# A minibinder for a MerR-type helix-turn-helix protein

The starting design is a helical minibinder of 67 residues that rests its first, second and fourth helices against an HTH merR-type domain-containing protein from Desulfobacterales.

Starting design: SPEEAKLNATLDILEEAARKSGVQPEDLGQWFLDNHASLIEQYSLDELKAKAGDLVKEYKADMAAHQ

Target: MNKQTYSIGDASKKTGVSLKKLRSWESRYIPEPERIVCGERSYRRYTQDQIYLIIKIKEYQDMGFLLPVAVKKANEDISRQEPKAE

Co-folded model of the target and the binder:
Amino acid sequence: MNKQTYSIGDASKKTGVSLKKLRSWESRYIPEPERIVCGERSYRRYTQDQIYLIIKIKEYQDMGFLLPVAVKKANEDISRQEPKAE
Amino acid sequence: SPEEAKLNATLDILEEAARKSGVQPEDLGQWFLDNHASLIEQYSLDELKAKAGDLVKEYKADMAAHQ
Repeated sequence: MNKQTYSIGDASKKTGVSLKKLRSWESRYIPEPERIVCGERSYRRYTQDQIYLIIKIKEYQDMGFLLPVAVKKANEDISRQEPKAE
Repeated sequence: SPEEAKLNATLDILEEAARKSGVQPEDLGQWFLDNHASLIEQYSLDELKAKAGDLVKEYKADMAAHQ
């Protein structure tokens, strides 16, 4: 199994979105990441698809869209991604 | 189990070091497990406590290298 997942720190580095924002966006604007259990703790693990979604949201915010609109636009972009030729 | 108890105590040490250094405790803990989990069985808790400061520095350097 080699699907790479990322810590919240790695996600923040890759997307330019602060740790605080990533936590605040969770469940409301982005899907909850999977969590792995380590002892009495559980840690967030982000997939590459989730990283891409977060990047798109930030791009729309940087263009000046309010967060709910940025989220809608980012999800529309992801929905229109075609795997290949139709 | 004794292994789980040591894991939890190690993460407690690292999380305290993170708080003192302005690093989110969850981030340091997860990074440690990703990069240094083998140290848990190699060192005593006292030794891990002594290493905690250097581990925080290593984490910060790693975060900075991805800017």

Binder helix 1 lies along target C38 through R41. Helix 2 covers target Y43 and forms salt bridges with target R23, R44 and R45, while helix 4 meets target G9 and K13. The structures here are computed rather than measured, so every effect on binding is a prediction. Each mutant is made from, and compared with, the parent sequence, meaning the best design so far. Mutations are always in the binder, and target residues are marked as such.

1. E26D and Q30S shorten two side chains in helix 2. E26 forms salt bridges with target R23 and R44 and touches target Y43; Q30 lies against target S7 and Y43 and hydrogen-bonds to target R45 and the R44 backbone. Should both mutations be made, recognition of the target is predicted to improve, and this mutant becomes the parent sequence. D26 and S30 keep only their contact with target Y43, while binder M63 reaches target L19. With those polar contacts gone, the gain has no clear explanation, and neither mutation can be credited alone.

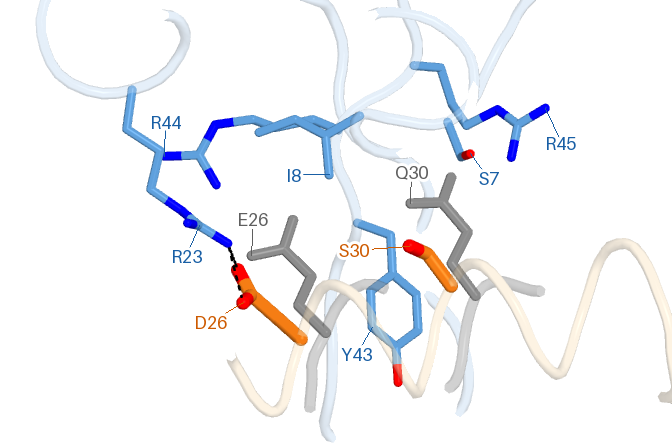
Q30S and E26D near target R23, Y43, R44 and R45, with old side chains in gray, new ones in orange and target residues in blue. Dashes in these pictures mark polar contacts in a single prediction; the description keeps to bonds found in a majority of the models.

2. D62S replaces the helix 4 aspartate that pairs with target K13. Swapped into the parent sequence, it greatly impairs predicted binding. The binder no longer settles into a reliable pose, probably because a neutral serine cannot supply the salt bridge that tethers this helix.

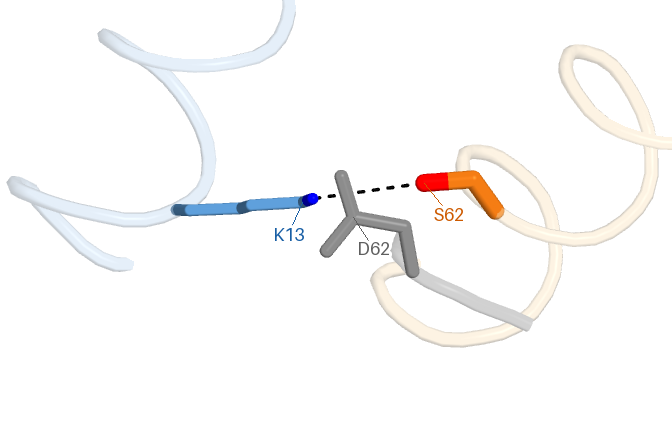
D62S beside target K13.

3. L11F puts an aromatic ring in helix 1, where leucine rests against target R41 and Y43. The modelled interaction between the target and this mutant suffers. Its placement becomes uncertain; the larger, rigid ring may fit poorly where leucine sits.

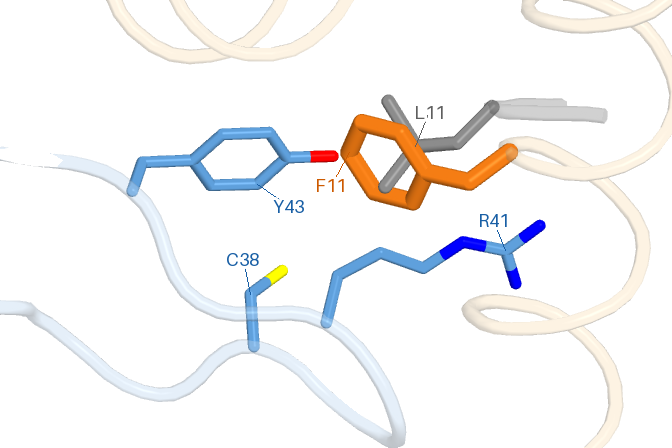
L11F with target C38, R41 and Y43.

4. D26R and D34E both alter helix 2. D26 touches target Y43, and D34 hydrogen-bonds to target S7 and pairs with target R45, close to the like charge of target D10. Should these mutations be made, recognition is expected to deteriorate sharply. No dependable complex emerges. An arginine at 26 is plausibly repelled by target R23 and R44, though the longer acid at 34 may also contribute.

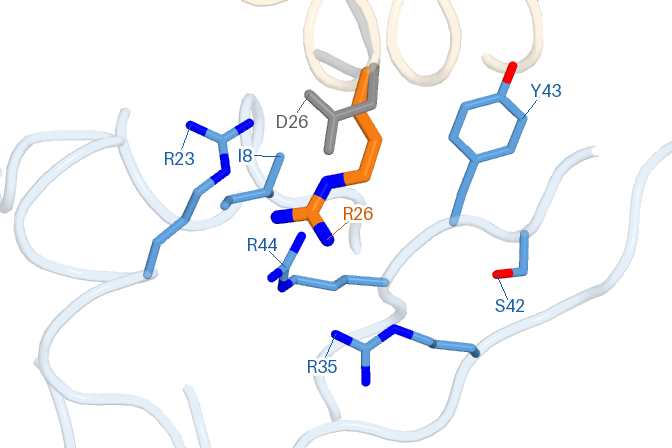
D26R, laid onto the parent's pose, near target R23, Y43 and R44.

5. S30V changes a helix 2 contact with target Y43, and M63D changes a helix 4 residue lying against target G9, K13 and L19. In the parent sequence, the pair severely impairs computed binding. The pose is left unresolved. Trading methionine's long nonpolar chain for a short acid may cost packing, and the branched valine could crowd the tyrosine.

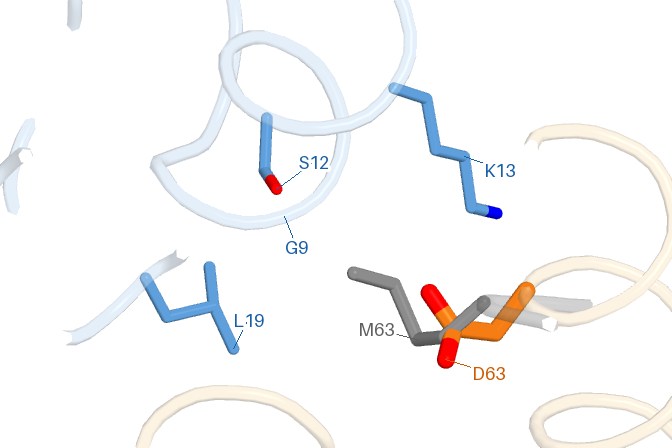
M63D among target G9, S12, K13 and L19.

6. G29K and L33F enlarge two helix 2 residues: G29 only grazes target Y43, while L33 sits against target C38 and Y43. The predicted interaction with this mutant suffers badly. The model cannot place the binder with confidence, perhaps because extra bulk at either position keeps the helix from lying close over the tyrosine.

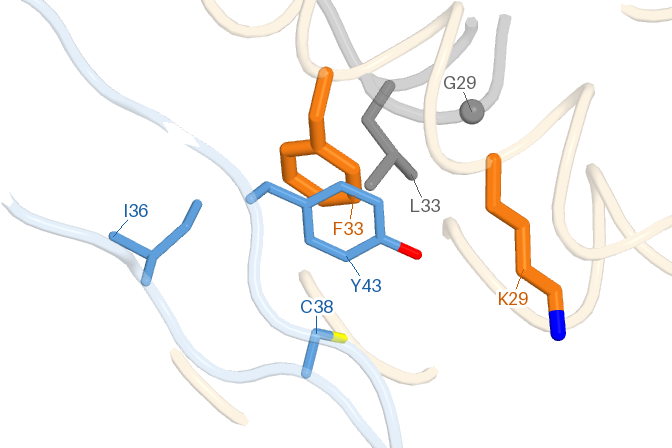
L33F and G29K with target I36, C38 and Y43.

7. E15R and S30K introduce positive charges. In helix 1, E15 lies along target R41 and forms a salt bridge with it; in helix 2, S30 touches target Y43. Should both be made, predicted recognition deteriorates steeply. No trustworthy pose remains. Repulsion from this arginine-rich surface is a likely cause, although the two effects cannot be separated.

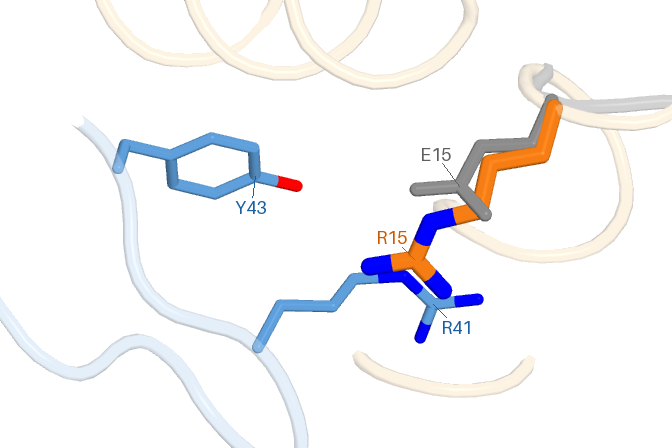
E15R, superimposed on the parent's pose, beside target R41 and Y43.

8. D34N neutralizes the helix 2 acid that bonds with target S7 and R45, and Y59F removes the hydroxyl of a helix 4 tyrosine that brushes target L19. Swapped into the parent sequence, they strongly impair modelled binding. The binding arrangement becomes uncertain. Since Y59 has so little contact, losing the charge opposite target R45 seems the likelier cause.

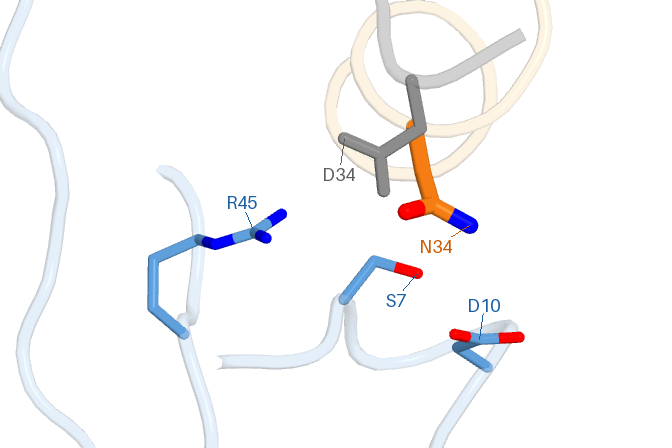
D34N near target S7, D10 and R45.

9. D27Q replaces a helix 2 aspartate that rests on target L19 and pairs with target R23. The interaction with this mutant is predicted to suffer heavily. There is no reliable pose to inspect, but the result suggests that this site needs aspartate's charge, its compact size, or both.

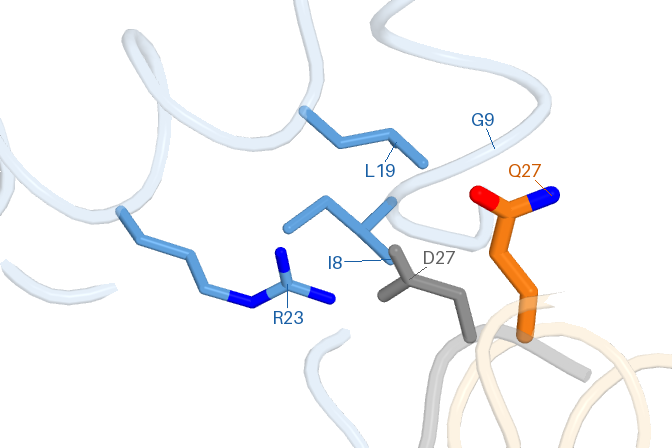
D27Q with target I8, G9, L19 and R23.

10. L7F enlarges the helix 1 residue on target C38, and D26E restores the original glutamate where aspartate touches only target Y43. Should both be made, recognition is expected to improve greatly, and this mutant becomes the parent sequence. F7 stays on target C38. E26 keeps the tyrosine contact, regains salt bridges with target R23 and R44, and hydrogen-bonds to the latter's backbone. In helix 1, L11 reaches target C38, E15 hydrogen-bonds to target Y43, and N8 moves its hydrogen bond from the backbone of target E40 to that of G39, while binder E4 and N8 stop packing against that glycine. Glutamate's longer reach probably helps, but its share cannot be separated from that of F7.

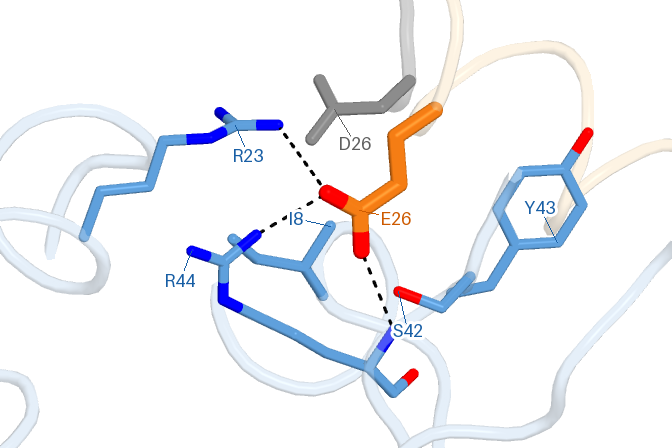
D26E among target I8, R23, Y43 and R44.

11. V23I slightly enlarges a residue in the loop before helix 2 that has no lasting contact with the target. Swapped into the parent sequence, it boosts predicted binding and is carried forward. I23 makes no steady contact either, but binder E26 now lies against target I8 and R44. The effect may be indirect, with the loop seating helix 2 more snugly.

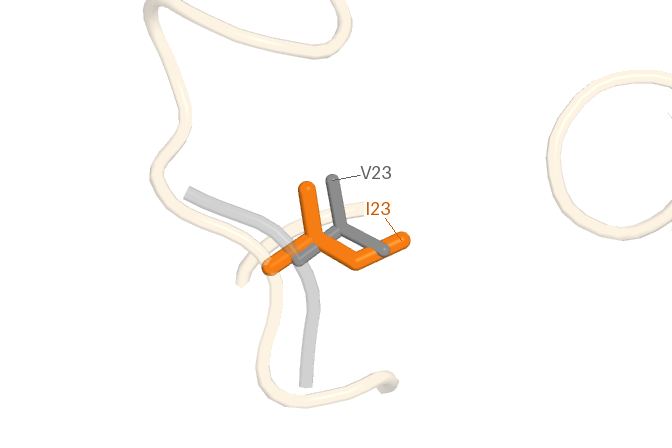
V23I in the binder, with no target residue close enough to be drawn.

12. D34Q replaces the helix 2 aspartate that pairs with target R45 near the like-charged target D10. The computed interaction with this mutant suffers greatly. The binder shifts, with Q34 touching target I36 and hydrogen-bonding to target R45. Binder E4 and N8 regain contact with target G39 and E40, respectively, but E15 loses its packing on target R41, Q24 leaves target R23, and E26 loses its hydrogen bond to the target R44 backbone. A neutral hydrogen bond appears to be a poor substitute for the salt bridge, even with the nearby repulsion relieved.

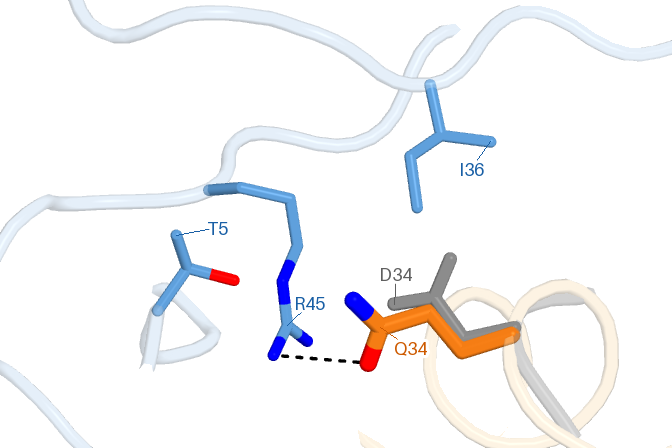
D34Q with target T5, I36 and R45, the old binder laid onto the new pose.

13. E15Q and Y59N alter helices 1 and 4. E15 lies against target R41 and Y43, forming a salt bridge with the first and a hydrogen bond with the second; Y59 skims target L19. Should both be made, modelled recognition deteriorates severely. The binder finds no convincing placement. The lost charge is a plausible cause, though removing the aromatic ring could also disturb the binder's own fold.

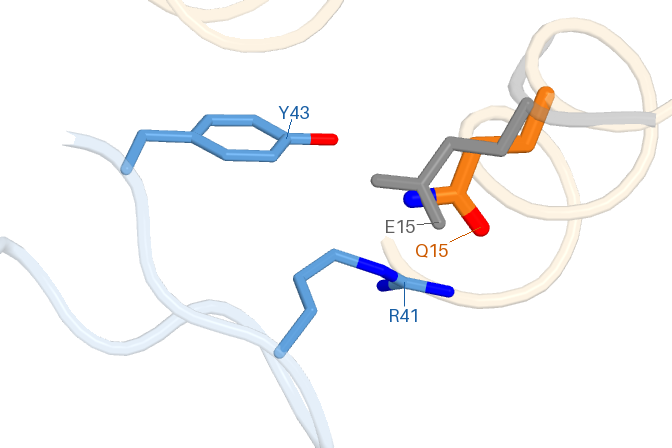
E15Q, laid onto the parent's pose, near target R41 and Y43.

14. F7W and D12Q both fall in helix 1, where F7 rests on target C38 and D12 pairs with target R41. Introduced into the parent sequence, they sharply impair predicted binding. W7 and Q12 hardly reach those partners, E15 stops packing on target Y43, and E26 stops packing on target I8 and R44. An oversized ring, the missing salt bridge, or both may loosen the wider interface.

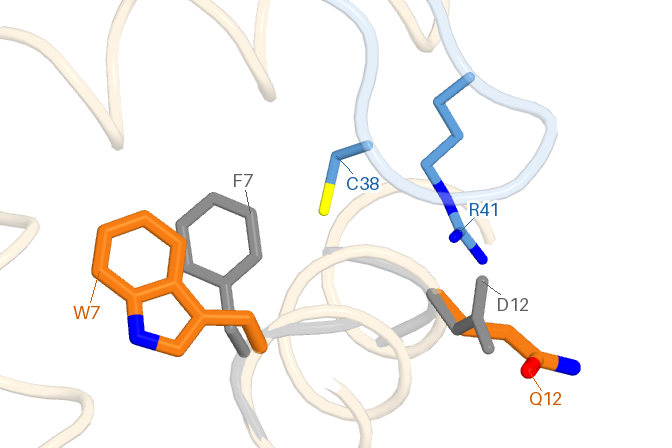
D12Q and F7W beside target C38 and R41.

15. D12R reverses the helix 1 charge paired with target R41, and Q24R changes a loop residue that now leans on target R23. The interaction with this mutant is expected to suffer severely. No well-defined complex results, presumably because each new arginine would face one of the target's own.

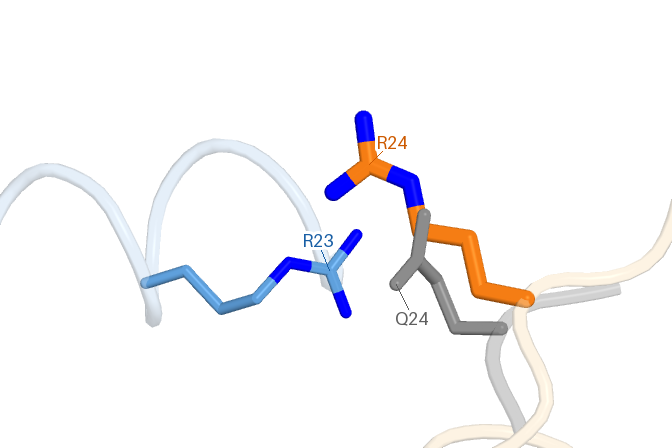
Q24R beside target R23.

16. E15L makes the helix 1 partner of target R41 and Y43 nonpolar, and D34E lengthens the helix 2 acid paired with target R45. Should both be made, predicted recognition deteriorates greatly. The pose is again uncertain. Leucine cannot make glutamate's polar bonds, which may account for the loss, and the longer side chain at 34 may misplace its charge.

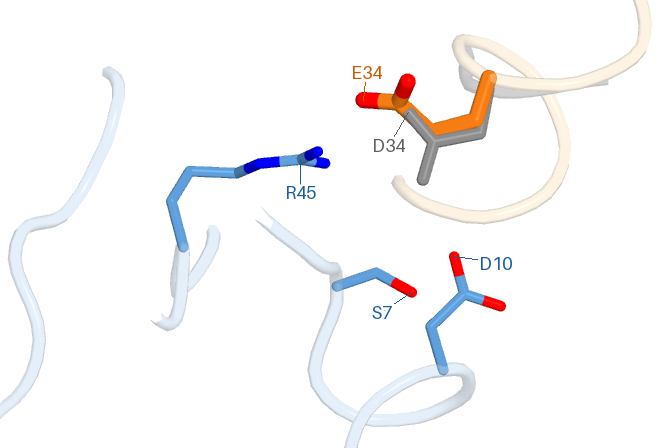
D34E, superimposed on the parent's pose, with target S7, D10 and R45.

17. L33K places a charge in helix 2 where leucine lies against target Y43. Swapped into the parent sequence, it heavily impairs computed binding. The binder cannot be reliably positioned. Lysine probably spoils a nonpolar contact while bringing positive charge toward an already basic surface.

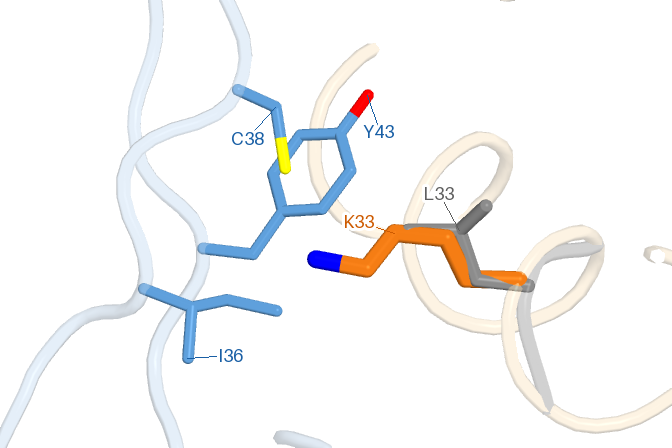
L33K, laid onto the parent's pose, near target I36, C38 and Y43.

18. N8I and E15V put branched nonpolar residues in helix 1, where N8 hydrogen-bonds to the backbone of target G39 and E15 engages target R41 and Y43. The modelled interaction with this mutant suffers badly. No credible pose is found, possibly because neither new side chain can form the polar bonds that align this helix.

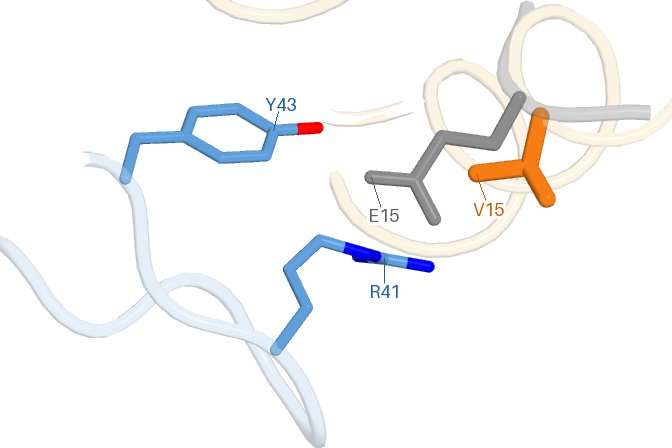
E15V, overlaid on the parent's pose, beside target R41 and Y43.

The best design overall is mutant 11, which carries L7F, V23I and Q30S, with position 26 back at its original glutamate. It is predicted to bind far better than the starting design, and its interface is modelled with confidence.

Final design: SPEEAKFNATLDILEEAARKSGIQPEDLGSWFLDNHASLIEQYSLDELKAKAGDLVKEYKADMAAHQ

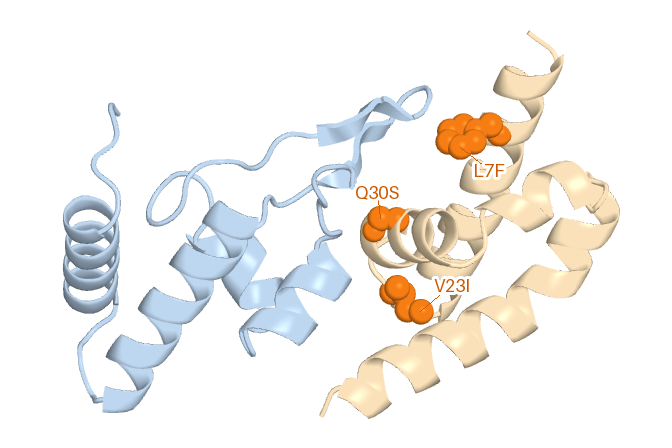
The whole final complex, with the target in pale blue, the binder in pale orange and the side chains that differ from the start as orange spheres.

The predictions favor a binder that meets this target's basic residues with well-placed acids: D12 and E15 at target R41, E26 at target R23 and R44, D27 at target R23, D34 at target R45, and D62 at target K13. Single mutations support the aspartates at 27, 34 and 62 directly, whereas the evidence for 12, 15 and 26 comes from paired changes.

Among these charges, the models favor close packing over target C38 and Y43, with leucines at binder positions 11 and 33. The best design also has phenylalanine at 7, small residues at 29 and 30, and an asparagine at 8 that bonds to the target backbone, though none of these is tested alone. Isoleucine at 23 appears to help from outside the interface.

The changes to avoid, by these predictions, are neutralizing or reversing the interface acids, placing lysine or arginine opposite the target's arginines, and adding bulk at positions 11, 29, 30 or 33 around target Y43.